The surface covered by this binder is a shallow face of DNA polymerase V, possibly just one domain of the protein. It combines the start of the chain, one side of the first helix and part of a later helix. Nonpolar and aromatic side chains dominate it, with arginines at its edges. All structures here are computed, and every effect comes from comparing a structure prediction model's scores for the interface; nothing is measured.

Target, DNA polymerase V: MPRTADIYAAFVAAIQLNPKGYRYLSTDSFIEKLREFNWHYTREDANAWIERYQKDFADKTTDGSDNRYWILCNMGRVQ
Binder, starting design: SLFRRIMRLSLPEIERLVFRLYRALDIVERAIDRSRSPRERRRLKRLLRRYQDILFPSMQAFDKKAAQEAAAAAAAQ

This is the structural model for those sequences.
Amino acid sequence: MPRTADIYAAFVAAIQLNPKGYRYLSTDSFIEKLREFNWHYTREDANAWIERYQKDFADKTTDGSDNRYWILCNMGRVQ
Amino acid sequence: SLFRRIMRLSLPEIERLVFRLYRALDIVERAIDRSRSPRERRRLKRLLRRYQDILFPSMQAFDKKAAQEAAAAAAAQ
């Protein structure tokens, strides 16, 4: 049975660092990491979780896809 | 916000909070798995959501506070 704490672990594991030094992830990369923890989220579930719990990540998607491109912004901001 | 309130705690205090939440979530998750009543399952899922609403900000706060303290220590070098 998957554990609730593993959702956050999957999110952290999905974060990448680009050559310009900022942190990002796609919705699908989060879903992939969740599957590794036996969590099965739809894109809707994953996007809702990020919106609810990861307010420092901004949706910078350019093509209207539900496979969103999330970038860490406001690193010093308290939610 | 709950996150700002948690950020006022020390790292050991946040760690203890997270540990207690893990134990509570484990109990609720097992109860959901064993539930035979749709009404009971809905009640337990609402409780699970309430614990998640505390857990995830707590884990984020731990990581943020740990990073802030590490940065402060590095700057003092």

On the target, Met1 leads into a helix that presents Thr4, Ala5, Ile7 and Tyr8. Trp49, Arg52 and Tyr53 lie beside it on another helix, and Val78 and Gln79 end the chain. The binder is a bundle of three helices. Its helix 3 supplies the centre of the interface: Phe56 sits among target Thr4, Ile7, Tyr8, Trp49 and Tyr53, flanked by Asp53, which pairs with target Arg52, and Asp63, which hydrogen-bonds to target Tyr8. Helix 2 adds Tyr22, Leu25 and Glu29 near the start of the target chain. This is the first working design.

## Mutant 1: E29L, F56H, D63N

Three substitutions go in together, E29L on helix 2 and F56H and D63N on helix 3. Predicted binding is greatly reduced, and the model no longer places the binder with confidence. Before the change, Glu29 hydrogen-bonds to target Thr4, Phe56 fills the aromatic pocket and Asp63 hydrogen-bonds to target Tyr8. Histidine is more polar than phenylalanine and may suit that pocket poorly, but the three effects cannot be separated. The working design stays as it is.

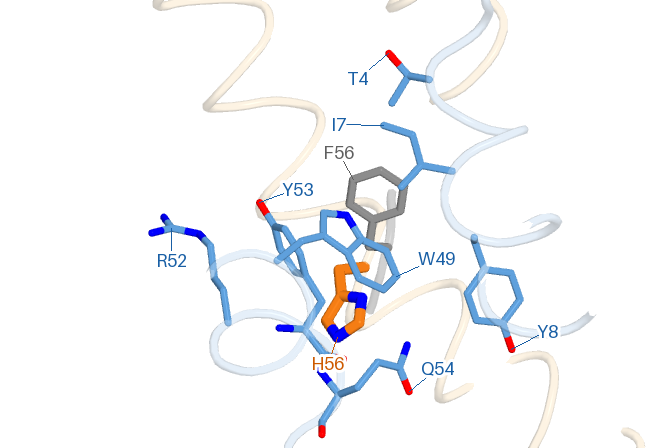
F56H laid onto the earlier design's pose, with the old side chain in gray, the new one in orange and target residues including Tyr8, Trp49 and Tyr53 in blue. Each close-up shows one of several predicted models, with close polar atoms joined by dashes; the description keeps to bonds found in a majority of the models.

## Mutant 2: F3L

A single substitution, F3L, sits near the start of helix 1. The mutant is predicted to improve binding, by a plain margin, and becomes the working design. Phe3 rests against target Val78 and Gln79 at the end of the chain; Leu3 makes no lasting contact there. The contacts therefore do not explain the gain. They suggest only that this edge contact is dispensable.

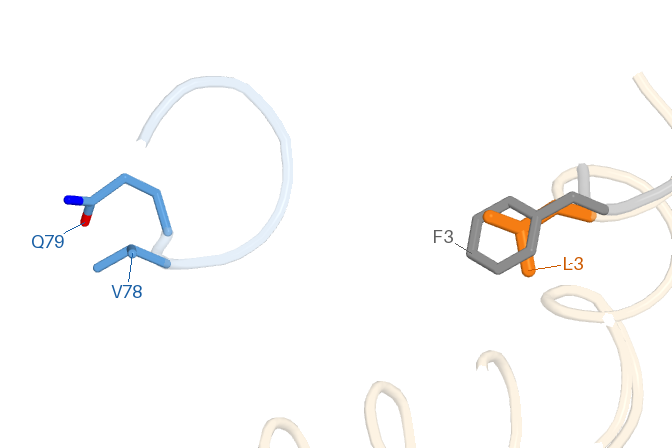
F3L beside target Val78 and Gln79.

## Mutant 3: R49E, Q52E

Both substitutions, R49E and Q52E, place acids on helix 3. The mutant scores far below the working design, and its predicted placement is not trustworthy. Arg49 lies against target Arg52 despite their like charges, while Gln52 touches target Thr4. On charge alone, Glu49 should suit Arg52 better, so the contacts do not explain the loss, and the pair leaves open which substitution matters more. Neither is kept.

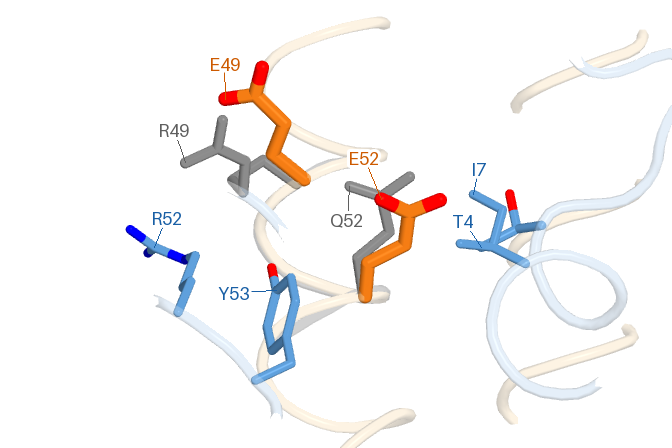
Q52E and R49E laid onto the earlier design's pose, near target Thr4, Ile7, Arg52 and Tyr53.

## Mutant 4: R49M, F56M

Here R49M and F56M bring two methionines to helix 3. This is expected to be a much weaker binder, without a dependable pose. Arg49 gives up its position against target Arg52, and Phe56 its place among target Thr4, Ile7, Tyr8, Trp49 and Tyr53. Methionine is nonpolar but not aromatic, which may be what the pocket misses, though R49M could contribute too. The working design still carries only F3L.

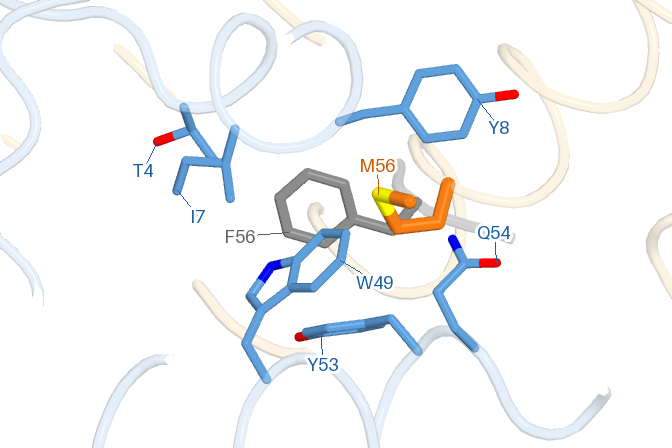
F56M among target residues including Tyr8, Trp49 and Tyr53.

## Mutant 5: L3F, Q60N, F62Y

L3F restores the original residue on helix 1, while Q60N and F62Y alter the later part of helix 3. Predicted binding is strongly reduced, and confidence in the pose is lost. Yet little contact is at stake: Leu3 and Phe62 have no lasting target partner, and Gln60 only grazes target Tyr8, Tyr53, Gln54 and Asp56. The contacts offer no explanation, and the blame cannot be divided. All three substitutions are dropped.

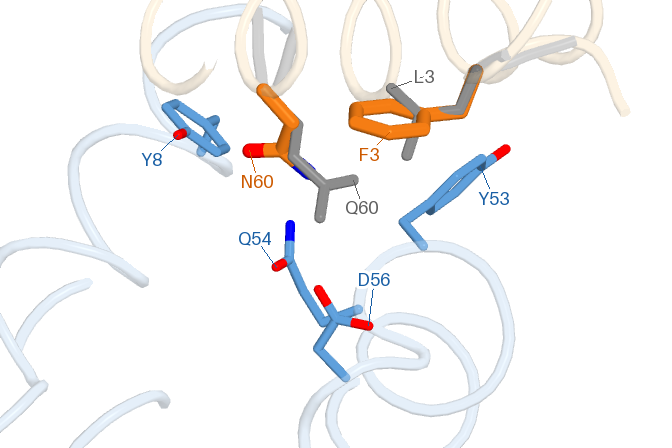
Q60N and L3F laid onto the earlier design's pose, with target Tyr8, Tyr53, Gln54 and Asp56.

## Mutant 6: M59K

One substitution, M59K, changes a helix 3 residue facing the target's first helix. The mutant scores below the working design, a plain loss but not a collapse. Lys59 still lies against target Tyr8, as Met59 does. Elsewhere, Arg49 loses target Arg52 and Leu55 loses target Ala5, while Glu29, Ile32 and Asp33 gain contacts around target Met1 and Arg3. A positive charge probably suits this largely nonpolar spot less well than methionine. Met59 stays.

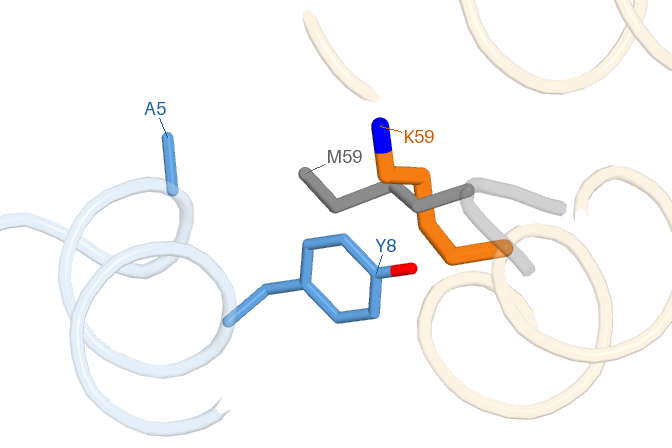
M59K near target Ala5 and Tyr8.

## Mutant 7: D26W, Q52G, Q60N

D26W acts on helix 2; Q52G and Q60N act on helix 3. Predicted binding is much reduced, again with no reliable placement. In the working design Asp26 forms a salt bridge with target Arg3, Gln52 touches target Thr4, and Gln60 has only marginal contact. Tryptophan cannot replace the charge pairing with Arg3, which may hurt, but glycine also removes a side chain at the interface. With three changes at once, none can be singled out, and none is carried forward.

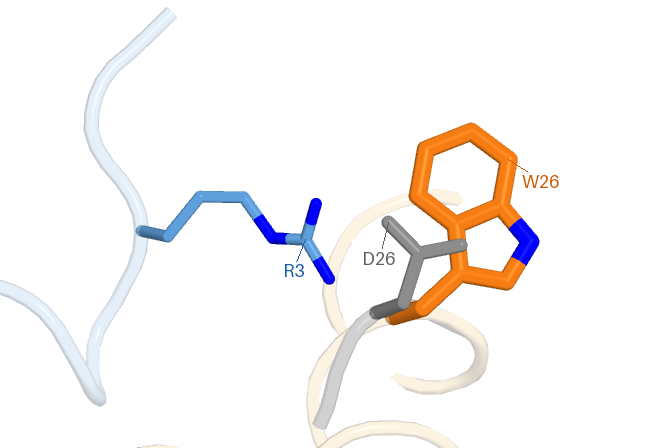
D26W laid onto the earlier design's pose, beside target Arg3.

## Mutant 8: L25M, L55I, F56A

This mutant combines L25M on helix 2 with L55I and F56A on helix 3. It is expected to be a far weaker binder, and its pose is uncertain. Leu25 touches target Thr4, Leu55 touches target Ala5, and Phe56 occupies the aromatic pocket. Alanine is far smaller than phenylalanine and would probably leave much of that pocket empty. The two gentler substitutions remain untested by themselves, and the working design is unchanged.

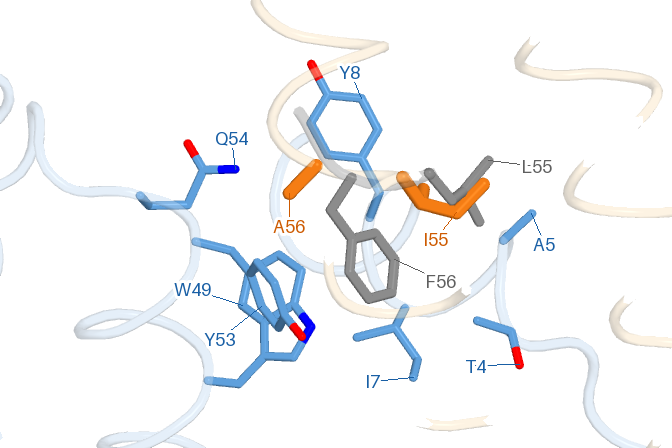
F56A and L55I laid onto the earlier design's pose, with target residues including Ala5, Tyr8 and Trp49.

## Mutant 9: D26S, L55Y

Two substitutions are paired: D26S on helix 2 and L55Y on helix 3. Predicted binding is greatly improved, and both enter the working design. Ser26 gives up the salt bridge with target Arg3, while Tyr55 keeps target Ala5 and adds Thr4. Glu29 now reaches Arg3, Ile32 meets Met1, and Asp33 hydrogen-bonds to the backbone of Met1. The larger tyrosine may help by covering more surface. The credit is still shared, and the gains around Met1 and Arg3 also appear in the weaker-scoring M59K mutant.

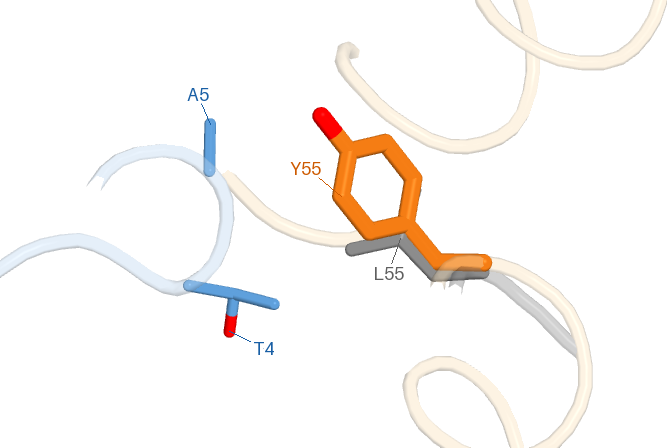
L55Y beside target Thr4 and Ala5.

## Mutant 10: L3F, Y22F

L3F on helix 1 is joined by Y22F on helix 2. The mutant scores far below the working design, and the model loses confidence in where it sits. Leu3 has no lasting contact to lose; Tyr22 lies against target Ala5. Phenylalanine keeps the ring but not the hydroxyl, a small change for so large a predicted drop. This pair does not show which substitution is responsible, and both are set aside.

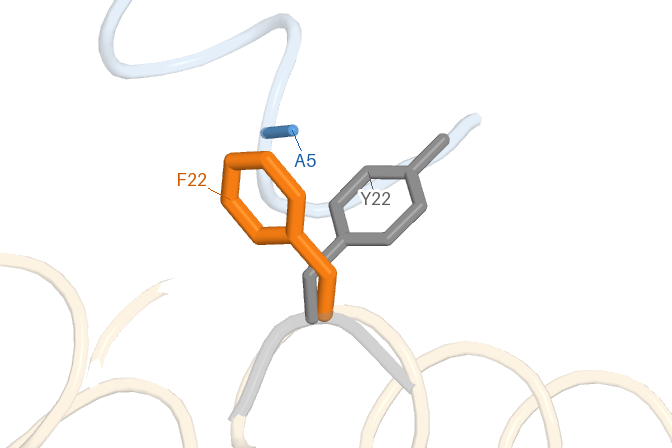
Y22F laid onto the earlier design's pose, near target Ala5.

## Mutant 11: Y22F

Now Y22F stands alone on helix 2. Binding is again predicted to be severely impaired, with no trustworthy pose, so Tyr22 remains. The only chemical difference is the lost hydroxyl, which therefore seems to matter in the model. Its role is not visible in the contacts, however: Tyr22 is seen only resting against target Ala5, which a phenylalanine might be expected to do as well.

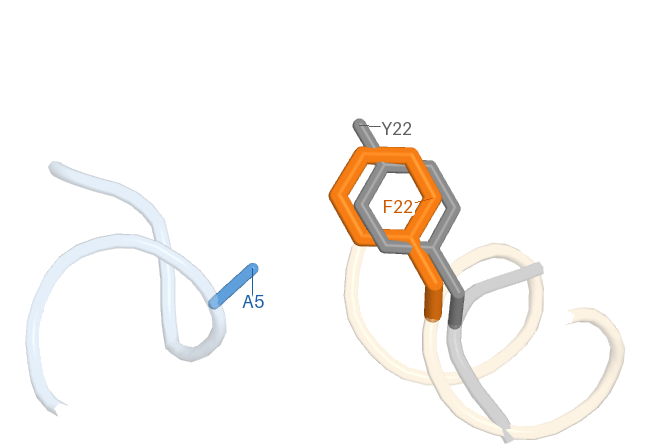
Y22F alone, laid onto the earlier design's pose, near target Ala5.

## Mutant 12: E29D, D53P, F56Y

E29D changes helix 2, and D53P and F56Y change helix 3. Predicted binding is greatly reduced, and no pose is credible. Glu29 has a salt bridge with target Arg3 and hydrogen bonds to Thr4; Asp53 pairs with target Arg52 and hydrogen-bonds to Tyr53; Phe56 fills the central pocket. Proline tends to disrupt helices, so D53P is a plausible source of trouble, but not an isolated one. The working design keeps all three original residues.

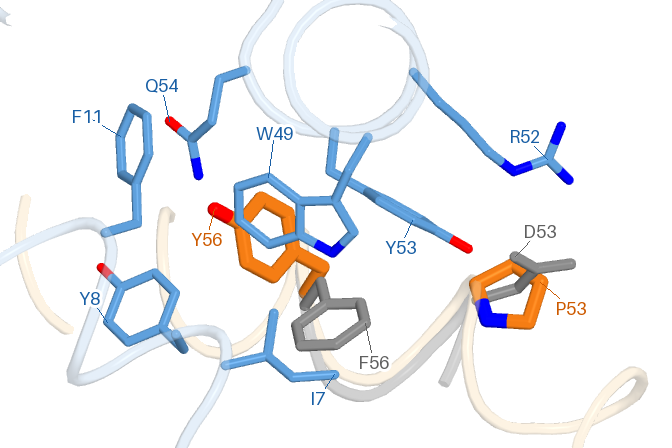
F56Y and D53P laid onto the earlier design's pose, with target residues including Tyr8, Trp49, Arg52 and Tyr53.

## Mutant 13: Y22F, Q60N

Y22F returns on helix 2, accompanied by Q60N on helix 3. This is expected to be a much weaker binder, its placement once more unreliable. Tyr22 rests on target Ala5, whereas Gln60 only skims target Tyr8, Tyr53, Gln54 and Asp56. Since Y22F alone gives a similarly large loss, it may account for this one, leaving the effect of Q60N unresolved. Nothing is carried forward.

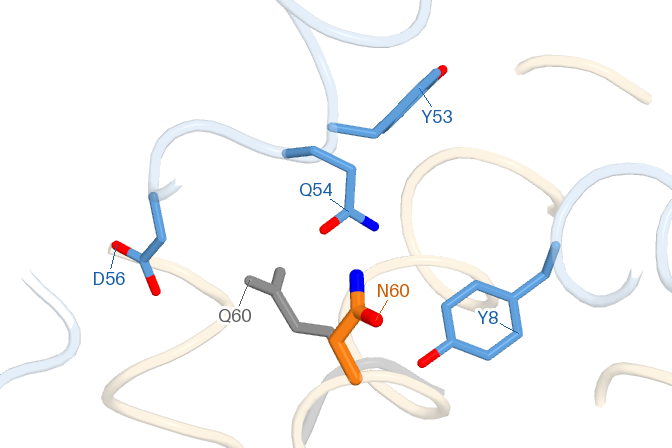
Q60N laid onto the earlier design's pose, with target Tyr8, Tyr53, Gln54 and Asp56.

## Mutant 14: E29D, Q68M

E29D shortens an acid on helix 2, and Q68M alters the far part of helix 3. The mutant scores far below the working design and lacks a confident placement. Glu29 forms a salt bridge with target Arg3 and hydrogen-bonds to both the side chain and backbone of Thr4. Gln68 has no lasting target contact, so suspicion falls on E29D: aspartate has the same charge but is shorter and may not reach as well. Both substitutions are rejected.

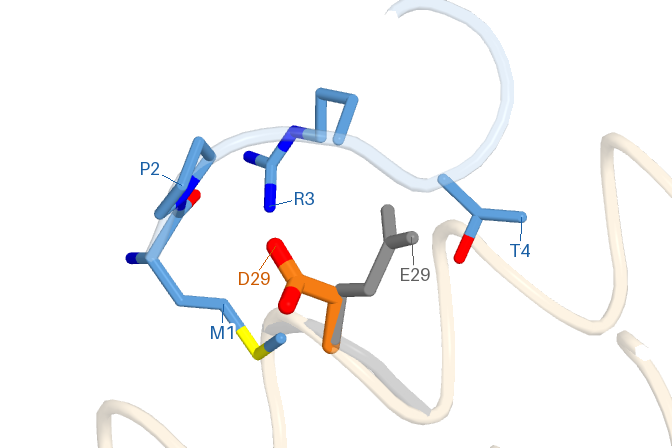
E29D laid onto the earlier design's pose, with target Met1, Pro2, Arg3 and Thr4.

## Mutant 15: D33V, R49A

D33V on helix 2 and R49A on helix 3 each remove a charge. Predicted binding is essentially unchanged, and the working design is retained. Val33 still touches target Met1 but loses the hydrogen bond to its backbone. Ala49 gives up a hydrogen bond to target Tyr53, along with the like charge near Arg52. Relief of that repulsion may offset the lost bonds. Small gains appear elsewhere, with Arg4 touching target Gln79 and Tyr22 hydrogen-bonding to target Arg3.

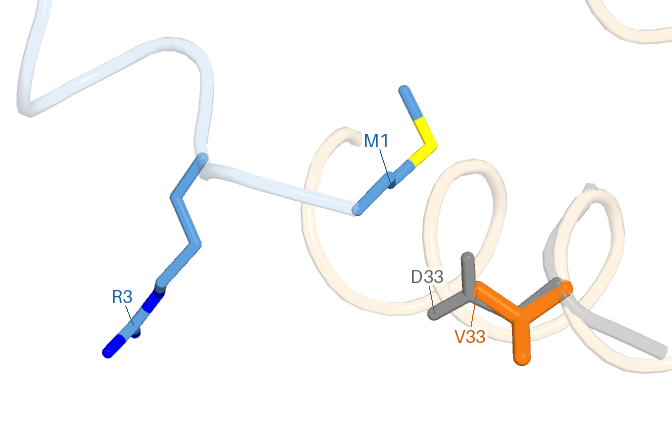
D33V near target Met1 and Arg3.

## Mutant 16: D63L

The single substitution D63L sits late in helix 3. Binding is predicted to be severely impaired, and the pose loses its certainty. Asp63 both touches target Tyr8 and hydrogen-bonds to it. Leucine could still offer nonpolar contact but cannot form a side-chain hydrogen bond, which probably explains much of the loss. With no other change present, the result belongs to this position, and Asp63 stays.

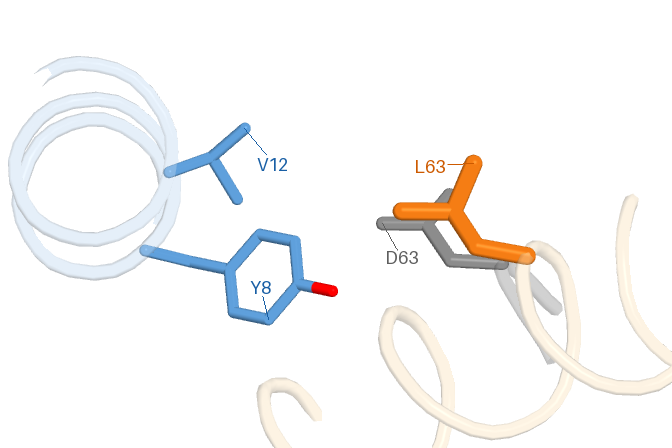
D63L laid onto the earlier design's pose, near target Tyr8 and Val12.

## Mutant 17: E29R, D53S, Q60E

E29R reverses a charge on helix 2, while D53S removes one and Q60E adds one on helix 3. Predicted binding is much reduced, without a usable pose. Glu29 and Asp53 each hold a salt bridge, to target Arg3 and Arg52 respectively; Gln60 has only slight contact. Arginine at 29 would set like charges against each other near Arg3, a likely handicap, though the three effects remain entangled. The working design is unaltered.

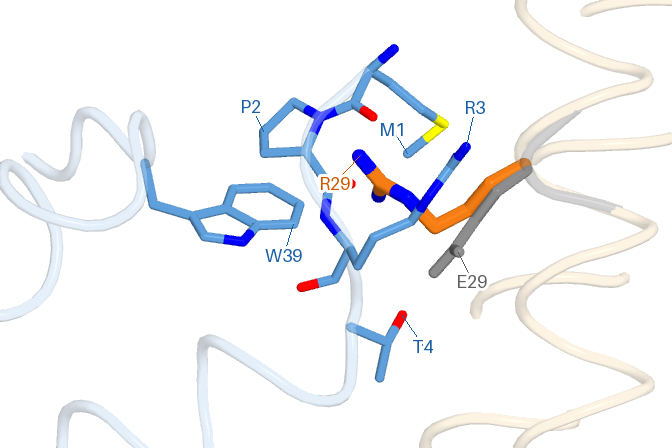
E29R laid onto the earlier design's pose, with target residues including Met1, Arg3 and Thr4.

## Mutant 18: L3F, E15K, Q60N

L3F on helix 1, E15K on helix 2 and Q60N on helix 3 are introduced together. The mutant scores above the working design, a plain improvement, and all three are carried forward. Phe3 and Lys15 make no lasting target contact. Asn60 replaces a grazing contact with hydrogen bonds to target Gln54 and the backbone of Tyr53, while binder Lys64 loses its salt bridge with target Asp56. The new polar contacts may favor Asn60, but the gain cannot be assigned to it alone.

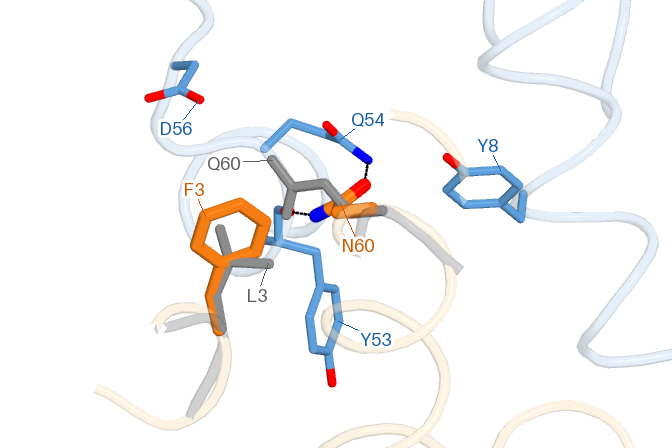
Q60N and L3F, with target Tyr8, Tyr53, Gln54 and Asp56.

## Mutant 19: S26L

S26L puts a larger, nonpolar side chain on helix 2. Predicted binding is about the same, so Ser26 remains in the working design. Serine only brushes target Arg3, whereas Leu26 lies against it. The extra contact brings no clear gain, perhaps because leucine cannot pair with the arginine's charge.

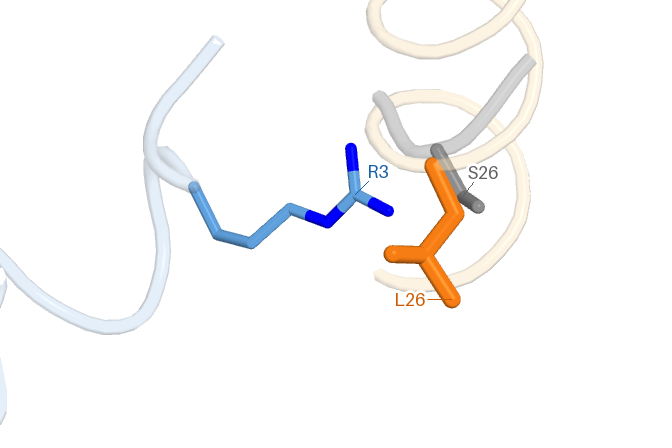
S26L beside target Arg3.

## The best design and what this surface favors

The best-scoring design is mutant 18. Relative to the start it carries E15K, D26S, L55Y and Q60N, with Phe3 restored, and it is predicted to bind far better.

Final design: SLFRRIMRLSLPEIKRLVFRLYRALSIVERAIDRSRSPRERRRLKRLLRRYQDIYFPSMNAFDKKAAQEAAAAAAAQ

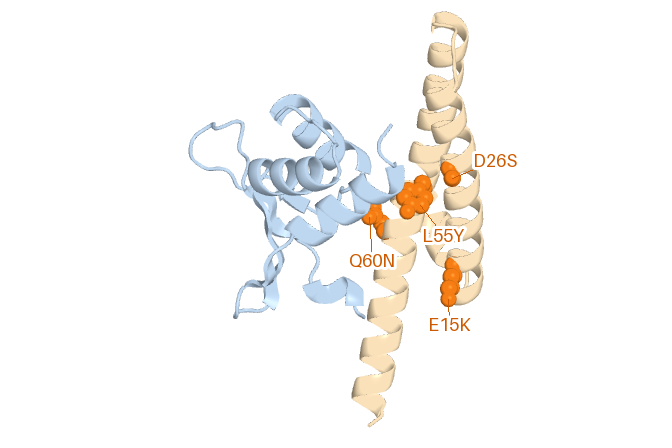
The whole final complex, with the target in pale blue, the binder in pale orange and the side chains that differ from the start as orange spheres.

The predictions favor a large, nonpolar aromatic at position 56, among target Thr4, Ile7, Tyr8, Trp49 and Tyr53. Histidine, methionine, alanine and tyrosine all appear there in mutants with large losses, though always with other substitutions. Around this centre, Tyr55 is favored against target Thr4 and Ala5, and Met59 over lysine beside Tyr8.

Acids matter at the rim. Asp63 is the clearest case, since leucine alone costs a great deal. Glu29 suits target Arg3 and Thr4, and Asp53 suits target Arg52; every mutant that changes either scores far lower, but never in isolation. Tyr22 should keep its hydroxyl, even though the contacts do not show why. Asn60 is promising for its hydrogen bonds to target Gln54 and Tyr53, yet it succeeds only in one combination.

Other positions look more forgiving. Position 26 accepts serine or leucine in the improved designs, position 3 accepts leucine or phenylalanine, and losing Asp33 and Arg49 together costs little. What the predictions advise against is a small or polar replacement in the central pocket, a positive charge at position 59 and the loss of the acid at 63. They also give reason for caution about altering the acids that face the target's arginines.